# A nanobody against phosphoribosyl-AMP cyclohydrolase

The target is a bacterial phosphoribosyl-AMP cyclohydrolase: MDAVPSTSLDPQVSARLKRDDNGLVPAVVQDATSRAVLMLGWMDDEALHRTLTTGRSTFWSRSRQEYWVKGETSGHTQTVREVRLDCDGDTLLVVVDQIGPACHTGAATCFDADRLR

The starting nanobody, numbered sequentially along its chain: EVQLLESGGGEVQPGGSLRLSCAASGFNIDRADMSWYRQAPGKQREWVSTITRSGITEYAESVKGRFTISRDNAKNTLYLQMSSLRAEDTAVYYCATTIIYDSADYLYIRFYWGQGTLVTVKP

All structures here, and all verdicts on whether binding rises, falls or holds, are computed rather than measured.

## CDR3 beside target Gln12, Arg16 and Arg84

The first mutant changes leucine 107 to phenylalanine in CDR3. The leucine rests against target Arg16 and Leu85, pairing its backbone with that of Leu85. The mutant is a better predicted binder and becomes the working design. Phe107 keeps those contacts and also reaches Gln12 and Val13 on a target helix, so the ring probably fills the space between helix and strand more completely. Nearby, binder Arg110 gains a salt bridge to target Glu82, though it also comes close to the like charge of target Arg84.

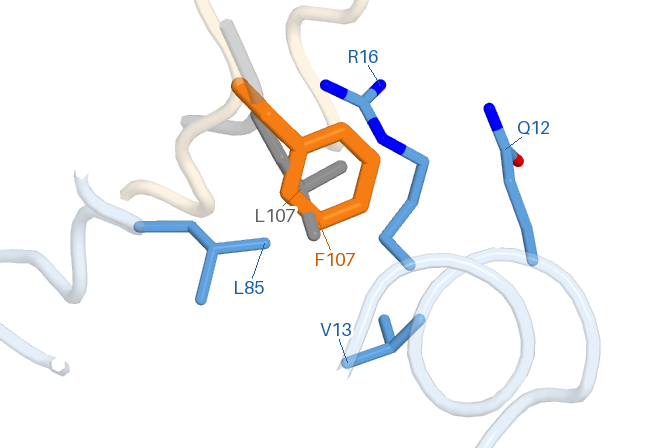
Leucine 107 to phenylalanine, with the old side chain gray, the new one orange, and target Gln12, Val13, Arg16 and Leu85 blue. Only one of the repeated predictions is pictured each time, with dashes for its possible hydrogen bonds; the text counts only contacts that most of the models share.

Next, isoleucine 100 to valine is paired with tyrosine 108 to tryptophan. The original residues lie against target Gln12 and Arg84, respectively. Together the substitutions are predicted to impair binding, and both are dropped. Each new side chain keeps its predecessor's partner, so the contacts do not explain the loss.

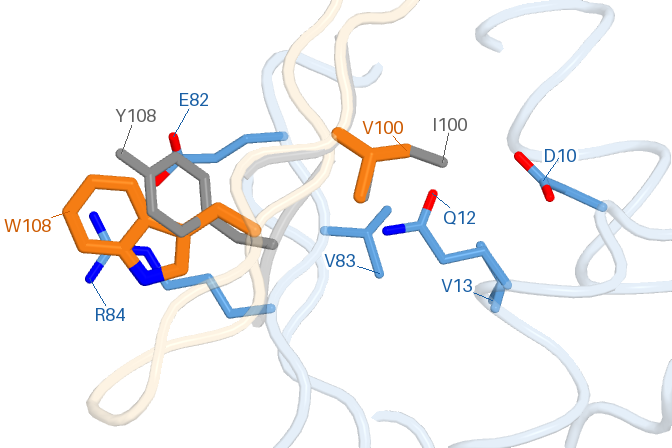
Isoleucine 100 to valine and tyrosine 108 to tryptophan, with target residues including Gln12 and Arg84.

Serine 103 to tyrosine alters a CDR3 residue that only grazes target Arg16. The modelled interface deteriorates, so serine stays. The tyrosine engages Arg16 no more closely, and binder Arg110 loses its salt bridge. The extra bulk may unsettle the loop while offering nothing in return.

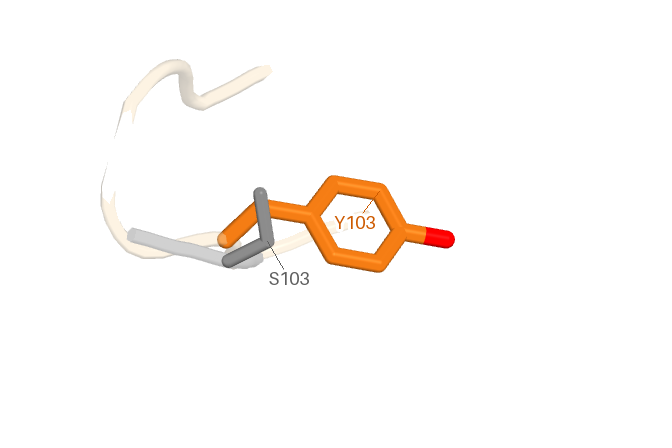
Serine 103 to tyrosine, with no target residue near enough to draw.

## CDR2 and CDR3 around target Asp10 and Glu82

In CDR2, arginine 53 to tryptophan replaces a residue that forms a salt bridge with target Asp10. This mutant is expected to be a weaker binder and is set aside. Trp53 finds no lasting contact, which suggests that an aromatic ring is a poor exchange for a positive charge opposite the aspartate.

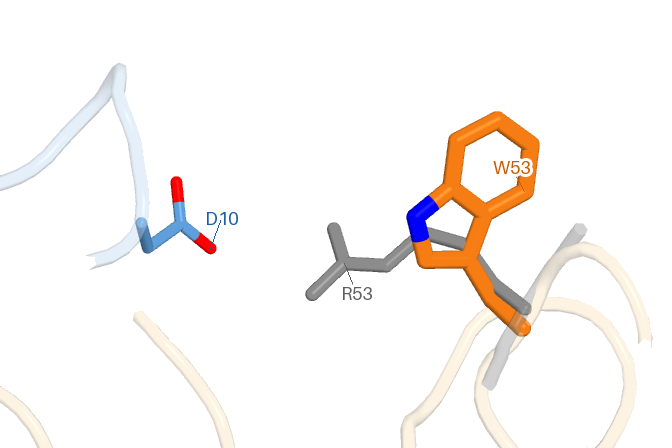
Arginine 53 to tryptophan, shown with target Asp10.

Another mutant combines isoleucine 100 to arginine with arginine 110 to lysine. Ile100 touches target Gln12, while Arg110 pairs with target Glu82. The result is a poorer predicted binder, and neither substitution is kept. Arg100 adds a hydrogen bond to Gln12, but Lys110 only brushes target Arg81 and Glu82. Binder Arg53 also loses its salt bridge, Asp102 its hydrogen bond to Gln12, and Phe107 its packing there. These losses plausibly outweigh the new bond, though the blame cannot be divided between the substitutions.

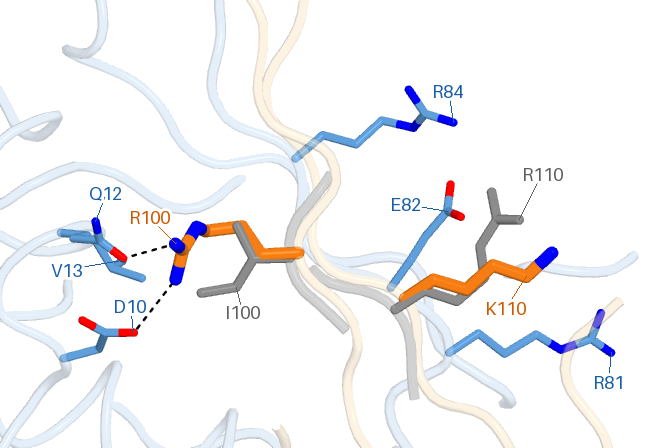
Isoleucine 100 to arginine and arginine 110 to lysine, with target residues including Asp10, Gln12, Arg81 and Glu82.

Tyrosine 108 to glutamine exchanges the ring lying on target Arg84 for a flexible amide. The mutant is predicted to bind worse, leaving the working design unchanged. Gln108 still meets Arg84, but may offer less nonpolar surface to the arginine's aliphatic stem. Farther away, binder Glu58 stops packing against target Ser6.

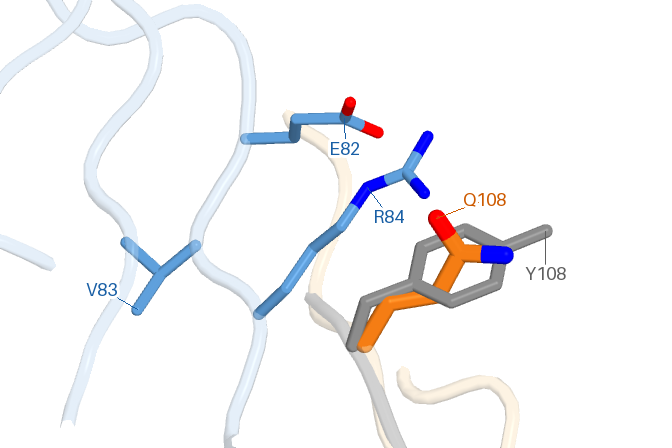
Tyrosine 108 to glutamine beside target Glu82, Val83 and Arg84.

Four substitutions then arrive together: arginine 31 to lysine, arginine 53 to lysine, serine 103 to glycine and phenylalanine 107 to leucine. Arg31, in CDR1, has no stable partner; Arg53 pairs with target Asp10, Ser103 skims target Arg16, and Phe107 spans the target's helix and strand. The combination is predicted to impair binding and is discarded. Lys31, Lys53 and Gly103 behave much like their predecessors, but Leu107 no longer reaches target Gln12, and binder Arg110 loses its salt bridge. Undoing the earlier gain at 107 is a likely cause, although this mutant does not isolate it.

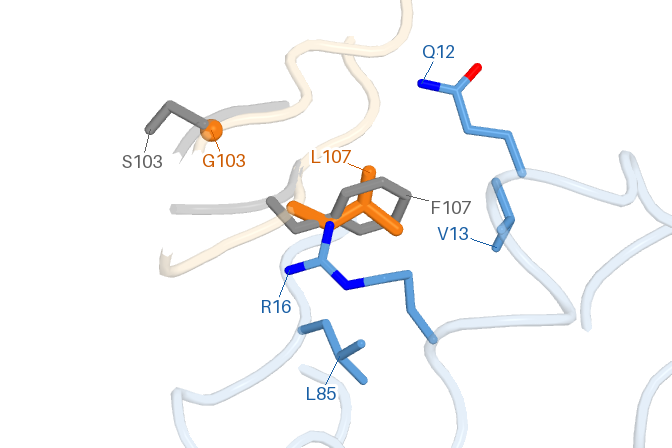
Phenylalanine 107 to leucine and serine 103 to glycine, with target Gln12, Val13, Arg16 and Leu85.

Arginine 53 to lysine is now made alone, again changing the partner of target Asp10. The modelled interface improves, and Lys53 joins the working design. The salt bridge survives, while framework Trp47 loses contact with target Val4. Taken with the tryptophan result, this suggests that the charge matters here, though the contacts do not show why lysine is preferred to arginine. A useful substitution can evidently be hidden inside an unfavorable combination.

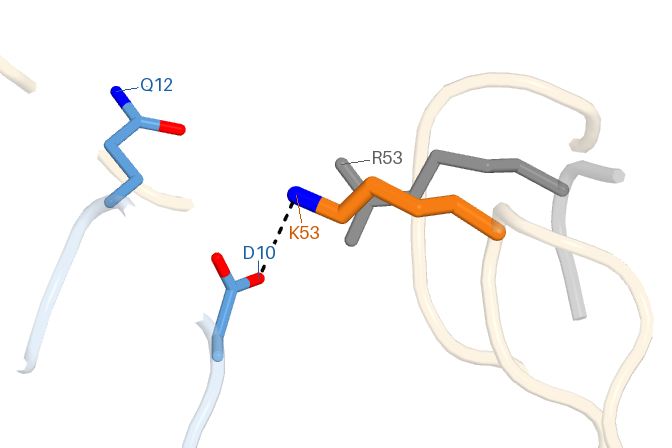
Arginine 53 to lysine near target Asp10 and Gln12.

## The length of CDR3 and the edge of CDR2

Aspartate 30 to glycine comes with phenylalanine 111 to tryptophan. Asp30, in CDR1, makes no consistent contact. Phe111 sits among target Leu52, Gly55, Val80 and Arg81, with a backbone hydrogen bond to Arg81. This mutant is a poorer predicted binder and is not retained. Gly30 remains out of contact, while Trp111 keeps the old partners and spreads onto target Thr53 and Thr54. Meanwhile binder Tyr37, Gln44 and Glu58 lose their packing against target Thr54, Thr77 and Thr7, respectively, perhaps because the larger ring displaces its surroundings.

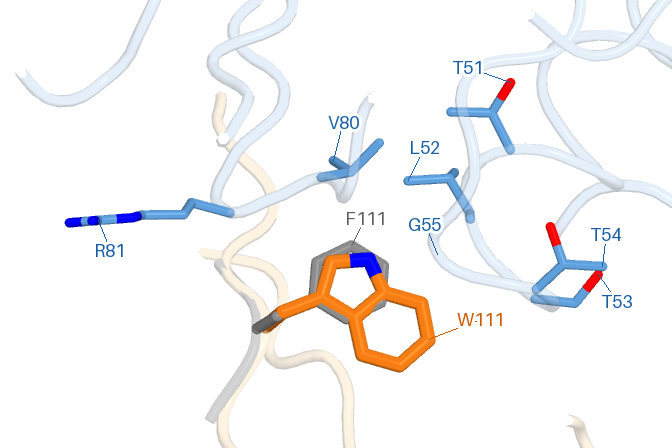
Phenylalanine 111 to tryptophan, with target Thr51 through Gly55, Val80 and Arg81.

Serine 103 to tryptophan revisits the residue at the fringe of target Arg16. The mutant is expected to be a far weaker binder, and serine again stays. Trp103 has no settled contact, and binder Phe107 slips away from target Gln12. As with tyrosine, a large ring here seems to disturb CDR3, though the contact changes are modest for so large a decline.

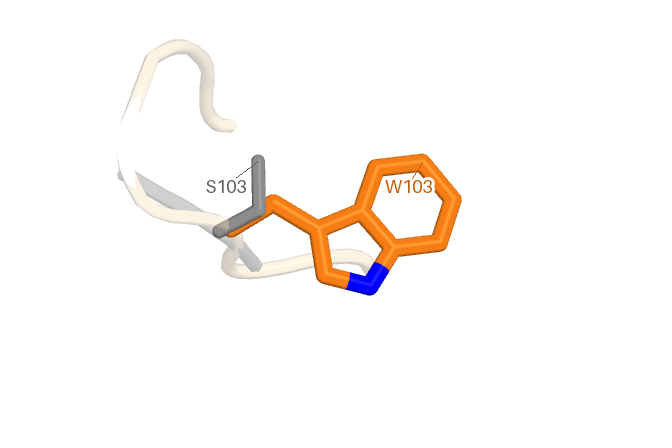
Serine 103 to tryptophan, with no target residue within drawing distance.

Phenylalanine 111 to tryptophan is next made by itself, in the site lined by target Leu52, Gly55, Val80 and Arg81. It is predicted to impair binding, so the working design keeps Phe111. The indole again extends to target Thr53 and Thr54, and framework Gln44 again loses target Thr77. In this background, the added contact apparently comes at the expense of fit elsewhere.

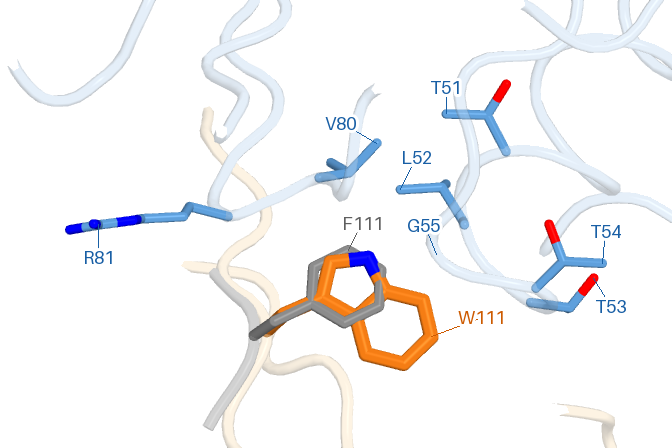
Phenylalanine 111 to tryptophan among target residues including Leu52, Thr53, Thr54 and Val80.

Glutamate 58 to tyrosine changes a CDR2 residue that lies along target Pro5, Ser6 and Thr7, hydrogen bonding to the Ser6 side chain and the backbone of Ser6 and Thr7. The modelled interface deteriorates, and the substitution is left behind. Tyr58 hardly reaches Ser6 and Thr7, while framework Tyr37 and Gln44 lose packing against target Thr54 and Thr77. The likely cost is giving up hydrogen bonds without finding a new partner.

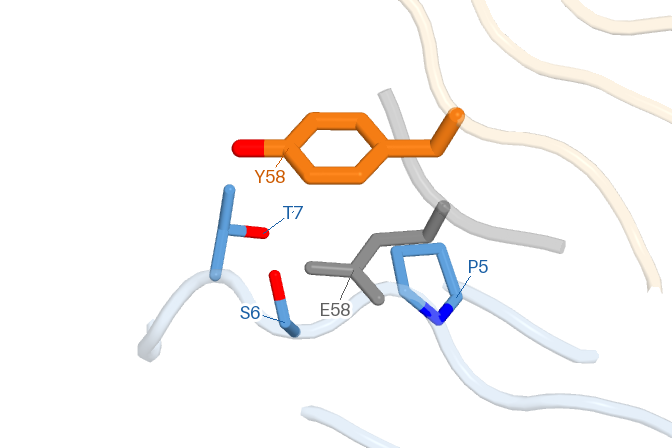
Glutamate 58 to tyrosine beside target Pro5, Ser6 and Thr7.

A broader mutant carries threonine 50 to histidine, glutamate 58 to glutamine, phenylalanine 107 to leucine and arginine 110 to asparagine. Thr50, in CDR2, lightly touches target Thr53. The others hold the target's N-terminal segment, the patch around its Gln12 and Leu85, and its Glu82, respectively. This mutant is predicted to bind far worse and is discarded. His50 remains marginal, Gln58 holds only target Thr7, Leu107 loses Gln12, and Asn110 cannot form the salt bridge. Weakening several anchors at once probably accounts for the size of the drop.

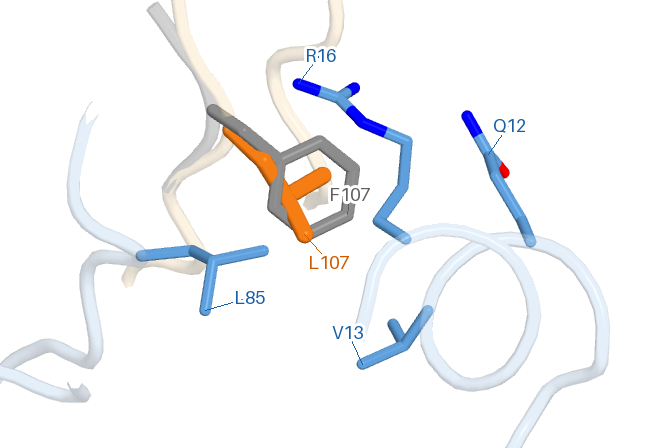
Phenylalanine 107 to leucine, with target Gln12, Val13, Arg16 and Leu85.

## Target Leu52 and the neighboring strand

The next mutant combines isoleucine 29 to valine, glutamate 58 to tyrosine, tyrosine 108 to isoleucine and phenylalanine 111 to tryptophan. Ile29, in CDR1, has no regular target contact. Glu58 holds target Pro5 through Thr7, Tyr108 now lies on target Glu82 and Arg84, and Phe111 occupies the site by target Leu52 and Val80. The combination is predicted to improve binding, and all four substitutions enter the working design.

Val29 stays out of contact and Ile108 rests on Arg84. Tyr58 finds a different patch, hydrogen bonding to target His49 and lying against His49 and Thr53. Trp111 now extends toward target Glu82 and Val83 instead of Thr53 and Thr54. In the framework, Tyr37 moves its hydrogen bond from the backbone of target Thr53 to that of Thr54, and Gln44 gains bonds to target Gly75 and Thr77. Since Tyr58 and Trp111 were each unfavorable alone, the nanobody seems to have settled into a shifted position that accommodates both. No single substitution can take the credit.

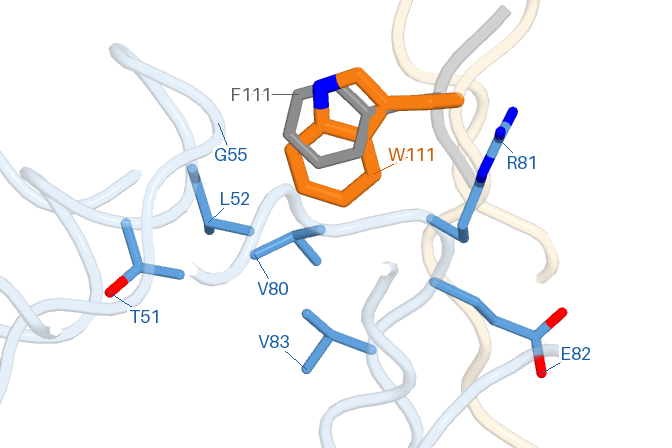
Phenylalanine 111 to tryptophan, with target Thr51, Leu52, Gly55 and Val80 through Val83.

Tryptophan 111 to threonine replaces the ring that contacts target Leu52, Gly55 and Val80 through Val83. The mutant is a much poorer predicted binder, so Trp111 stays. Thr111 preserves the backbone hydrogen bond to target Arg81 but none of the packing. Binder Tyr58 also loses target His49, and binder Thr50 no longer packs against target Thr53. Backbone pairing alone appears insufficient without a large side chain to fill this site.

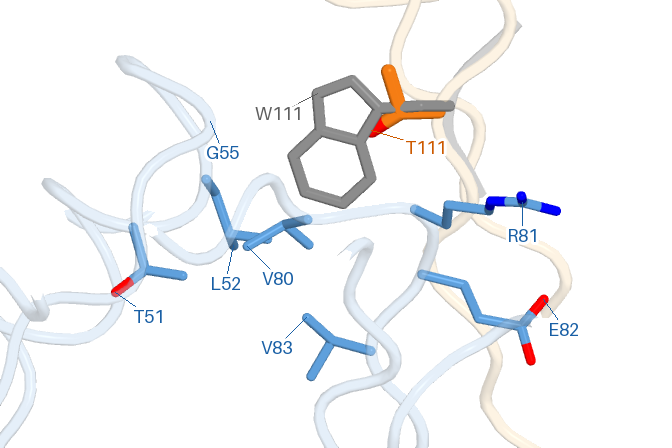
Tryptophan 111 to threonine among target residues including Leu52, Gly55, Val80 and Arg81.

Threonine 98 to asparagine is made together with aspartate 105 to serine, both in CDR3. Thr98 just grazes target Leu52, and Asp105 has no persistent partner. The mutant is expected to be a stronger binder, and both substitutions are kept. Asn98 hydrogen bonds to the backbone of Leu52, Ser105 remains free, and binder Phe107 loses its contact with target Gln12. The longer reach of the amide is a plausible explanation, but removing the charge at 105 could also contribute.

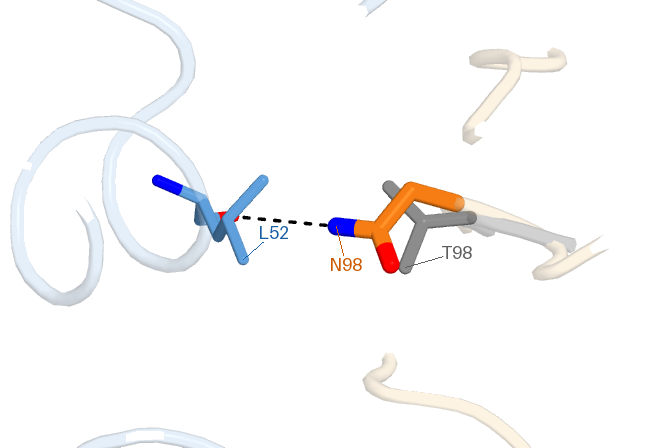
Threonine 98 to asparagine beside target Leu52.

## The interface as a whole

This last working design is the best overall, a far better predicted binder than the starting nanobody, with a confidently modelled interface. It differs from the start by Val29, Lys53, Tyr58, Asn98, Ser105, Phe107, Ile108 and Trp111.

Its sequence is: EVQLLESGGGEVQPGGSLRLSCAASGFNVDRADMSWYRQAPGKQREWVSTITKSGITYYAESVKGRFTISRDNAKNTLYLQMSSLRAEDTAVYYCATNIIYDSASYFIIRWYWGQGTLVTVKP

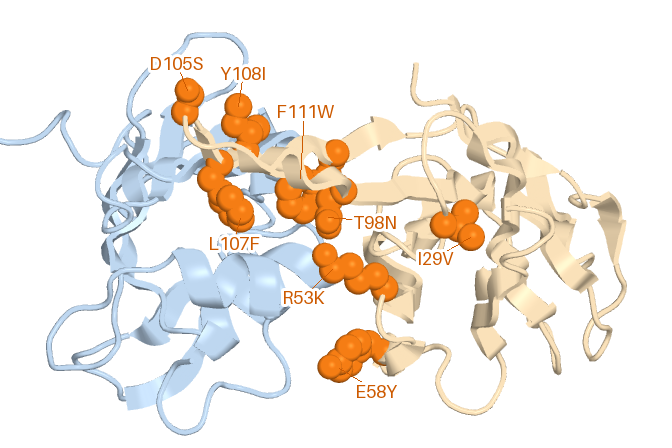
The final complex, with the target pale blue, the nanobody pale orange, and side chains that differ from the start as orange spheres.

The predictions favor a CDR3 that runs along the target's strand, with binder residues 107, 109 and 111 pairing their backbones with target Leu85, Val83 and Arg81. These positions suit hydrophobic side chains: phenylalanine at 107 against target Val13, Arg16 and Leu85, isoleucine at 109 against target Leu52, and a large aromatic at 111. Between them, binder position 108 accommodates tyrosine or, in the final setting, isoleucine.

Around this core, the models favor complementary charges, with binder Lys53 facing target Asp10, Arg110 facing target Glu82, and Asp102 facing target Arg16. Binder Asn98, Thr50, Trp47 and Tyr37 supply hydrogen bonds to the target backbone from Leu52 to Gly55. Binder position 58 appears to need a good polar partner, either the target's N-terminal segment for glutamate or its His49 for tyrosine.

The predictions argue against bulky rings at binder position 103, glutamine at 108, a small residue at 111, and giving up the salt bridges. They favor Tyr58 and Trp111 only as part of the combination with Val29 and Ile108, so neither should be treated as an improvement on its own.